# A nanobody against an Enterococcus YopX family protein

The site on this YopX family protein from Enterococcus posed a mixed chemical problem. Acidic side chains lay close to nonpolar ones, so a binder had to cover greasy surface without stranding a charge away from water. This account describes binding and structures as a computer predicted them, and none of it comes from an assay.

Target sequence: MIPRFRAWDKKTETIQEIESISFKEKKLVIDQKSVTWFNSDYIRNFGEVELMQSTGLKDKNGVGIFDGDVVLVNVSNGFDHLVNEKTVVQESEFHSGLICKSLASGMEYRVFKHKKMDYEYEVIGNIYENPDLLDSDLVEVD

Starting nanobody sequence: DVQLQESGGGLVQAGGSLRLSCAASGSIDSFHNVGWWRQAPGKEREFVARILNSGITTLADSVKGRFTISIDSAENTLALQMNRLKPEDTAVYYCFAVRRSLYWGQGTQVTVSS

Folding the sequences together gives this model.
Amino acid sequence: MIPRFRAWDKKTETIQEIESISFKEKKLVIDQKSVTWFNSDYIRNFGEVELMQSTGLKDKNGVGIFDGDVVLVNVSNGFDHLVNEKTVVQESEFHSGLICKSLASGMEYRVFKHKKMDYEYEVIGNIYENPDLLDSDLVEVD
Amino acid sequence: DVQLQESGGGLVQAGGSLRLSCAASGSIDSFHNVGWWRQAPGKEREFVARILNSGITTLADSVKGRFTISIDSAENTLALQMNRLKPEDTAVYYCFAVRRSLYWGQGTQVTVSS
Repeated sequence: MIPRFRAWDKKTETIQEIESISFKEKKLVIDQKSVTWFNSDYIRNFGEVELMQSTGLKDKNGVGIFDGDVVLVNVSNGFDHLVNEKTVVQESEFHSGLICKSLASGMEYRVFKHKKMDYEYEVIGNIYENPDLLDSDLVEVD
Repeated sequence: DVQLQESGGGLVQAGGSLRLSCAASGSIDSFHNVGWWRQAPGKEREFVARILNSGITTLADSVKGRFTISIDSAENTLALQMNRLKPEDTAVYYCFAVRRSLYWGQGTQVTVSS
């Protein structure tokens, strides 16, 4: 399976969709159709962005889950009990792959490629656009 | 691949001051967000302070007016100046940094005696 990415663009300080990516040249082209600003500079070197790899999973609202997302995890079964557990999607410290890492506990929870009935995910933001989400392990109700 | 190392913890009397430092592998300016959390014995971790790469700071209400967070680009360190310390500030203080992930240090103990 070919990995999917989006990018935190350091120049514009926005999340951008990617038209094309070259790992050989370490460059990418921002998808012009997804932007509301106009300029001629849609090319980025990898050092000018933070790549955000897709987990291949969508949350309960059909929103794609990416590396760097802030995700609420809910599960209640005979072994796990989480209620709106605030996590950050990131690479595991112990194995290859993306996981949900709890802000409160530091525990890693798997991101299941095929959603299981017991686990529910909700994307509420990301580490780039929503730094305030990292100021608390609790969820504010709007 | 990102390593964070805290220093400057120790024992101090109430009303005293301490300055914590956090050194990062690589440039501290490469992170979008850096800061501190703490964990008191028998309690969950709590946010203390952060500073964005723009220079905007946020401090927890419990430490506003007493703690100051700063980045020293020349020394490549994050600092937490802690003044008018209270016994309630006793905790392990963890540095964190944000780039592609949320990275944590191993913690430094701060103990405030009455």

Numbering runs sequentially along each chain, without an antibody scheme. In the starting model, the binder's CDR2 loop and nearby framework lay against a short target helix bearing Pro131, Asp132, Leu134 and Asp135. CDR3 reached the target's Glu50, Gln90, Ile127 and Tyr128, while CDR1 touched its Lys10 and Tyr128. Each step mutated the template, meaning the best binder up to that point.

## The helix and the loops around it

Introducing T58R and S101A together gave an improvement in predicted binding. In CDR2, Thr58 had only grazed the target's Asp135, whereas the longer, positive arginine packed against it and formed a salt bridge. In CDR3, Ala101 rested on the target's Gln90 as serine had. The binder's Arg50 lost contact with the target's Pro131. Neither mutation could be credited alone, and both entered the template.

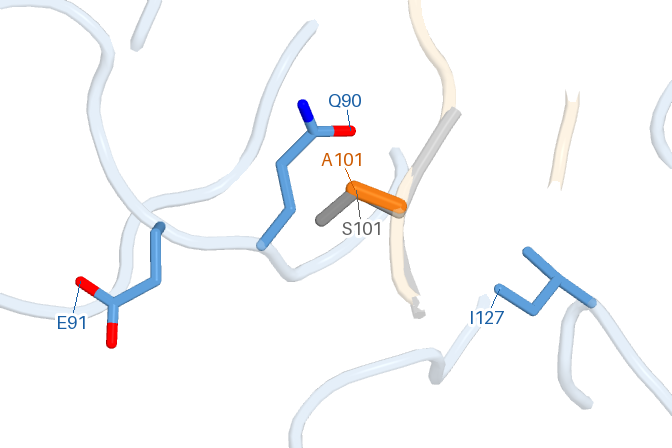
S101A beside target Gln90, Glu91 and Ile127, with the old side chain gray, the new one orange and target residues blue. In every panel, a dashed line is a polar contact in that particular model; the text counts only contacts that most of the models share.

In silico, N33I with R58L lowered affinity sharply, and the template was kept. Asn33 in CDR1 had only brushed the target's Pro131 and Leu134, while Arg58 had paired with its Asp135. Leucine could offer that carboxylate neither charge nor a hydrogen bond, but no reliable pose emerged, and the isoleucine might also have been responsible.

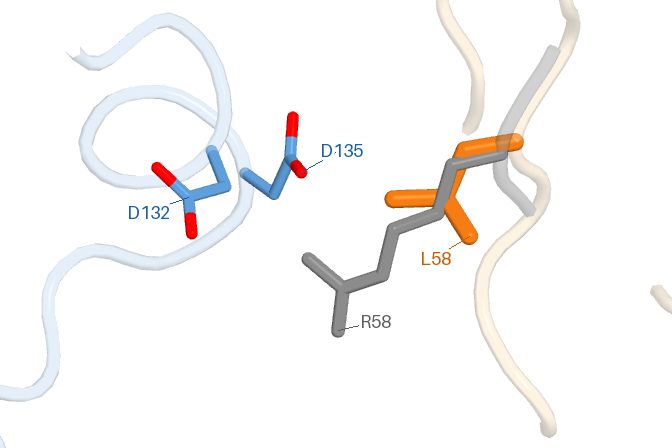
R58L near target Asp132 and Asp135.

For L52I with R99N, the predicted verdict was strongly unfavorable. Ile52 in CDR2 still lay on the target's Pro131, and Asn99 in CDR3 kept the backbone hydrogen bond to its Tyr128. The binder's Arg50 stopped packing on the target's Asp135, but these contacts hardly explained so large a drop. Neither mutation was retained.

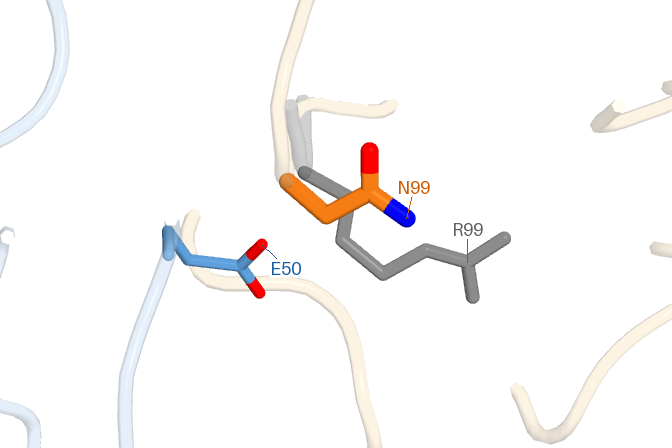
R99N near target Glu50.

## CDR3 and position 58

When L102M was made in CDR3, predicted binding went up. Methionine preserved leucine's backbone hydrogen bond to the target's Gln90 and added packing against its Leu103 and Leu134. The unbranched, flexible side chain probably reached nonpolar surface that leucine could not. The binder's framework Arg45 also gained a hydrogen bond to the backbone of target Leu103. Met102 joined the template.

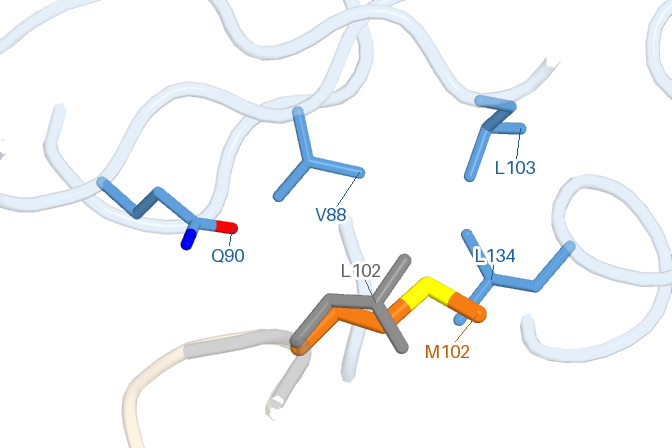
L102M among target Val88, Gln90, Leu103 and Leu134.

Engineering in R99I and A101T made the nanobody a much looser partner in the model, so the template stood. Arg99 had bonded through its backbone to the target's Tyr128, and Ala101 had sat against its Gln90. Both replacements branch close to the backbone and might have distorted CDR3, although the variant could not be placed reliably enough to tell.

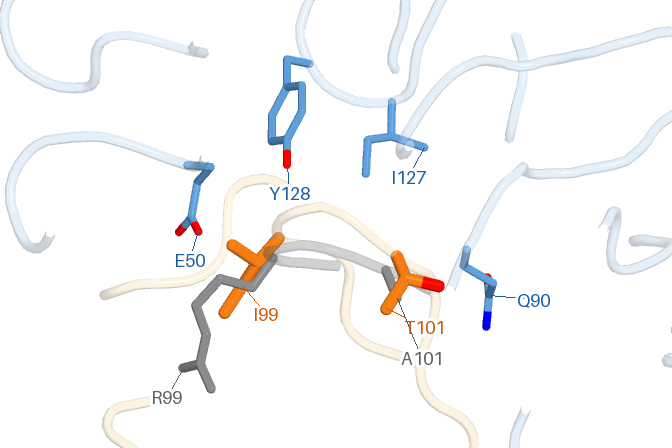
R99I and A101T laid onto the earlier design's pose, with target Glu50, Gln90, Ile127 and Tyr128.

With R58S installed, the nanobody was predicted to be a roughly equivalent binder. Serine replaced arginine's packing and salt bridge with a hydrogen bond to the same target residue, Asp135. A positive charge therefore seemed dispensable here when a small hydroxyl could engage the carboxylate. The template kept Arg58.

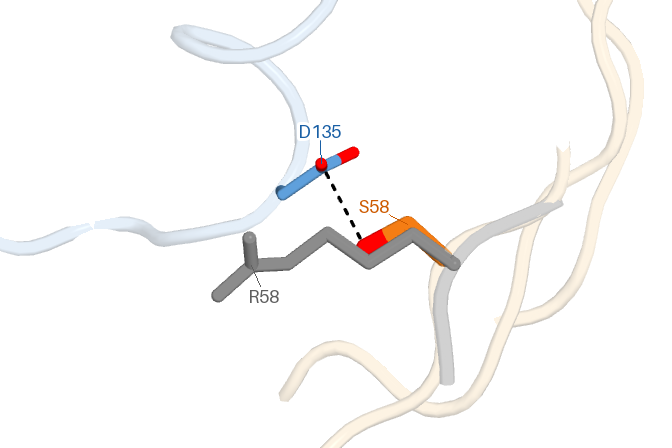
R58S beside target Asp135.

## The acidic residues and their neighbors

Introducing R50E and R100I brought a steep decline in predicted binding, and both were discarded. In the template, Arg50 in CDR2 formed salt bridges to the target's Asp132 and Asp135, and Arg100 in CDR3 formed one to its Asp67. The variant had no dependable pose. Losing both cations, and setting a glutamate opposite two aspartates, offered a plausible explanation.

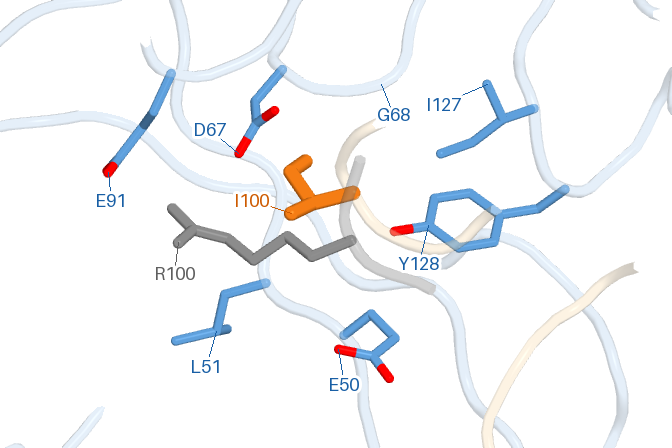
R100I laid onto the earlier design's pose, with target residues including Glu50, Asp67 and Glu91.

In silico, A101L alone greatly reduced affinity and was dropped. Alanine's methyl group had fitted against the target's Gln90, but with leucine the binder found no convincing placement. Since both serine and alanine had been accommodated, the likeliest reading was a lack of room for a larger side chain.

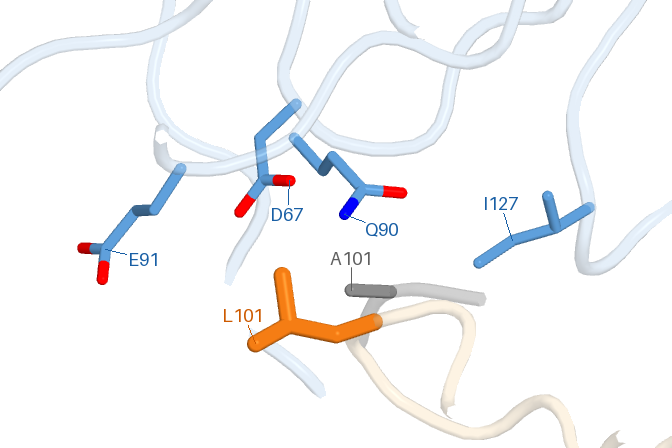
A101L near target Asp67, Gln90, Glu91 and Ile127.

The computed verdict on L52Y with R100K was heavily unfavorable, leaving the template unchanged. Leu52 had covered the target's Pro131 and Arg100 had paired with its Asp67, but the new contacts could not be established. Tyrosine may have been too bulky, or lysine may have lacked arginine's reach and hydrogen-bonding geometry despite carrying the same charge.

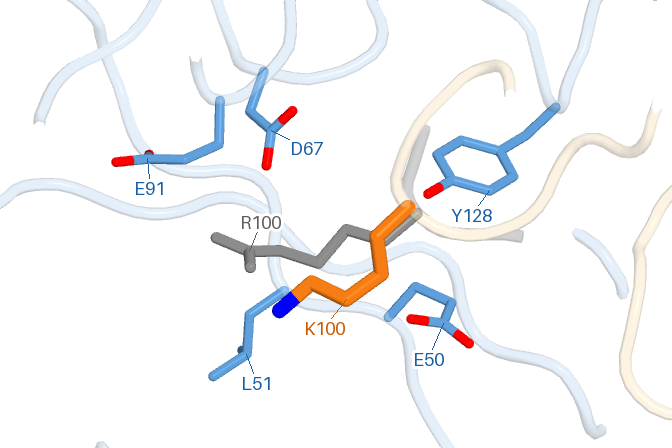
R100K near target Glu50, Asp67, Glu91 and Tyr128.

## CDR1 and the flanks of Tyr128

When H32M was made in CDR1, predicted binding fell a long way. His32 had packed on the target's Tyr128, and the methionine variant yielded no trustworthy pose. A flat, polar ring perhaps suited that tyrosine better than a flexible chain did. Histidine stayed.

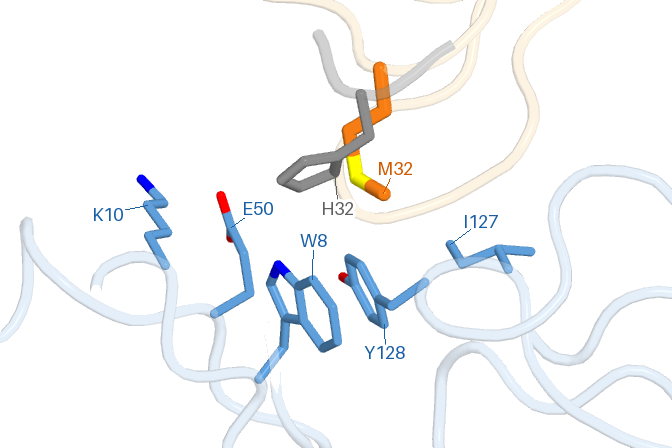
H32M near target Trp8, Lys10, Ile127 and Tyr128.

With R100S and A101R engineered in, the target was expected to find the binder a far looser partner. Ser100 lost the salt bridge and made only glancing contact with the target's Glu50, Asp67, Ile127 and Tyr128. Arg101 still touched the target's Gln90, while the binder's Arg45 lost its hydrogen bond to target Leu103. Shifting the charge one position along apparently did not preserve its function, and the pair was set aside.

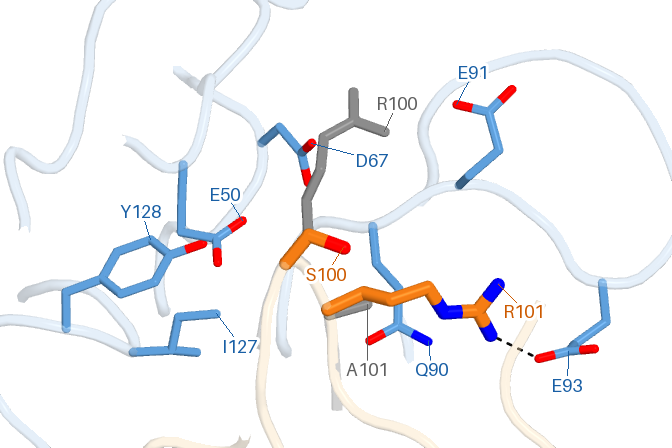
R100S and A101R among target residues including Glu50, Asp67, Gln90 and Glu91.

## CDR2 and the charged contacts

Carrying R58K and R100F, the nanobody was a much inferior binder in the prediction, and neither was adopted. The two arginines had bridged to the target's Asp135 and Asp67, respectively, and no credible pose remained. Because position 58 had tolerated serine, suspicion leaned toward the uncharged phenylalanine, though lysine was not cleared.

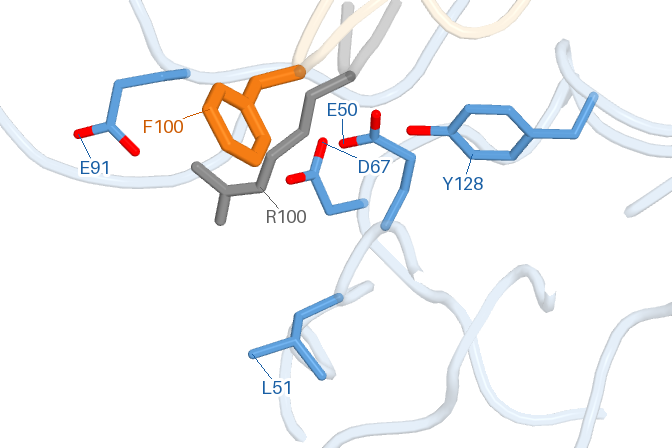
R100F near target Glu50, Asp67, Glu91 and Tyr128.

Introducing L52N produced a large decline in computed binding, so leucine remained. Asparagine is similar in size but polar, and it made no lasting contact where leucine had packed on the target's Pro131. The binder's Arg50 gained contact with that proline, and its Trp37 hydrogen-bonded to the backbone of target Leu134, without making up the loss. This suggested that nonpolar packing from position 52 mattered.

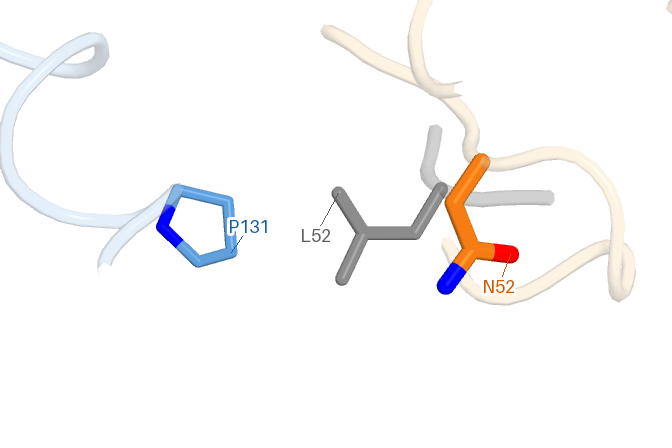
L52N beside target Pro131.

In silico, H32K with R50H weakened affinity severely, and the template was retained. Lysine removed the ring that had met the target's Tyr128, while histidine, short and mostly neutral, was an unlikely substitute for an arginine spanning its Asp132 and Asp135. Without a reliable pose, the two effects could not be separated.

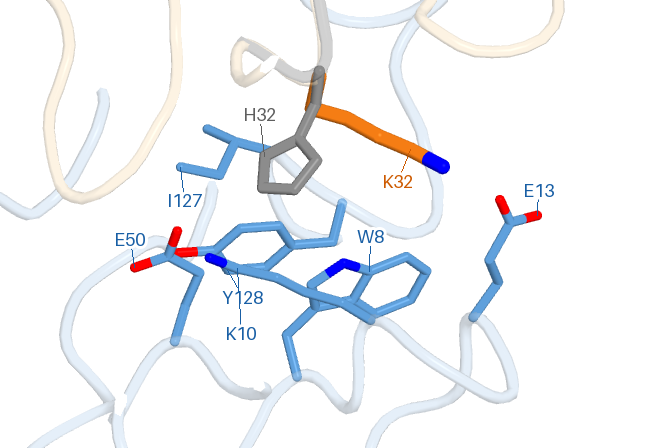
H32K laid onto the earlier design's pose, with target residues including Trp8, Lys10 and Tyr128.

For R100T alone, the modelled verdict was decidedly unfavorable. Threonine packed on the target's Glu50 but gave up the salt bridge to its Asp67, and the binder's Arg45 again lost its hydrogen bond to target Leu103. This was the clearest hint that a long cation suited this acidic patch, and Arg100 stayed.

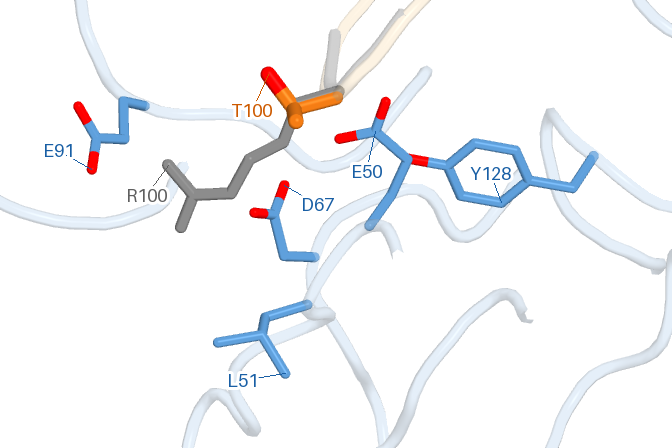
R100T near target Glu50, Asp67, Glu91 and Tyr128.

When L52S and R99H were made together, predicted binding dropped steeply, with no dependable pose, and both were rejected. Serine was probably too small and polar to replace leucine on the target's Pro131. Histidine could in principle have kept Arg99's backbone bond to the target's Tyr128, so its share of the loss was unclear.

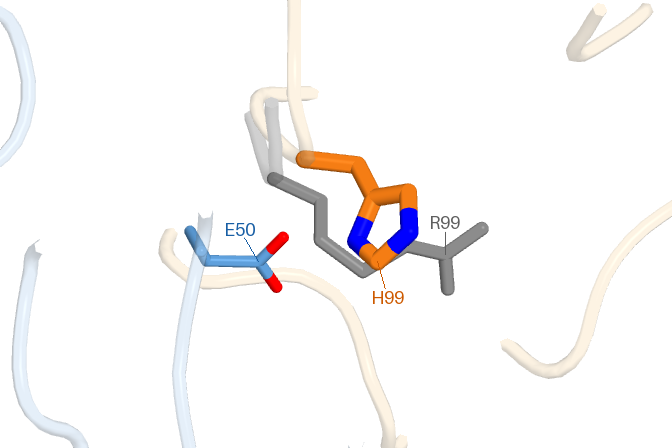
R99H near target Glu50.

Engineering in R58H made the binder a far looser partner in the calculation, and arginine was kept. The packing and salt bridge with the target's Asp135 gave way to an uncertain pose. Lost charge alone could not explain this, given the serine result. The rigid ring may have been unable to meet the carboxylate comfortably.

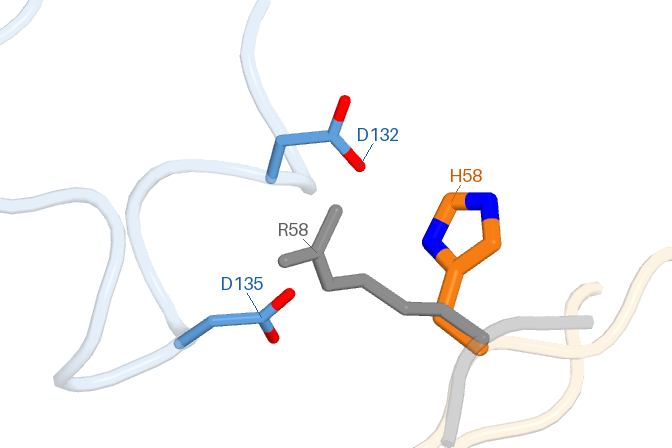
R58H near target Asp132 and Asp135.

With V34I and I56E installed, the nanobody was predicted to be a superior binder, and both entered the template. Neither position 34 in CDR1 nor position 56 in CDR2 held a steady target contact before or after, and the binder's Arg45 lost its hydrogen bond to target Leu103. The contacts did not explain the gain. An indirect effect on loop shape was possible, but neither mutation was tested alone.

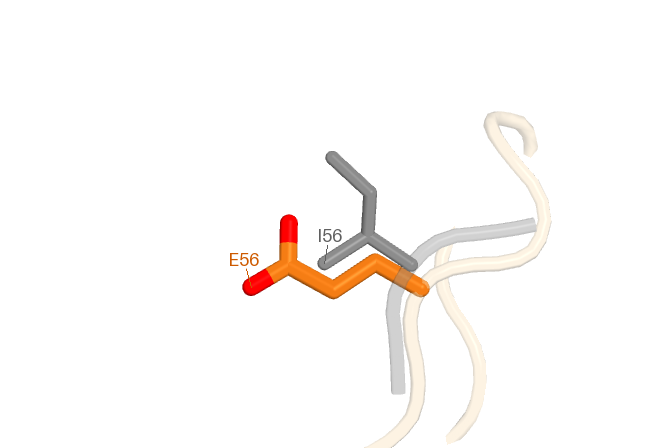
I56E, with no target residue close enough to be drawn.

## The interface as a whole

The best design carried V34I, I56E, T58R, S101A and L102M. It was predicted to bind far better than the starting nanobody, with a confidently modelled interface.

Final sequence: DVQLQESGGGLVQAGGSLRLSCAASGSIDSFHNIGWWRQAPGKEREFVARILNSGETRLADSVKGRFTISIDSAENTLALQMNRLKPEDTAVYYCFAVRRAMYWGQGTQVTVSS

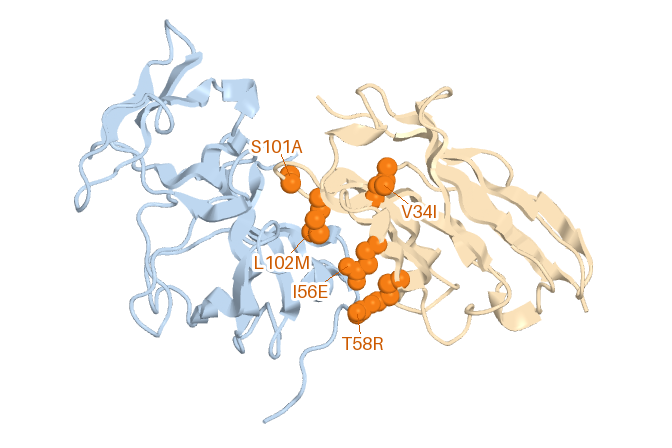
The whole final complex, with the target pale blue, the binder pale orange and side chains that differ from the start as orange spheres.

Along the target's helix, the predictions favored binder Arg50 facing Asp132 and Asp135, Leu52 on Pro131, and arginine or serine at position 58 to engage Asp135. Around the target's Tyr128, they favored the ring of His32 and the backbone hydrogen bond from Arg99. The side chains of Arg50 and Arg99 were never changed alone, so their importance was less certain.

In CDR3, the models preferred arginine at position 100, near the target's Asp67 and Glu50, although in the final complex it packed on Glu50 without the earlier salt bridge. They also favored a small residue at 101 against the target's Gln90 and a flexible methionine at 102, which finally lay on the target's Val88, Lys101 and Leu103. The binder's Trp37, Phe96 and Val98 added packing on the target's Leu103, Ile127 and Leu134.

The predictions argued against bulk at binder position 101, a polar residue at 52, histidine at 58, and giving up His32 or Arg100. Overall, they favored arginines facing the target's carboxylates and closely fitted nonpolar side chains on the surface between them.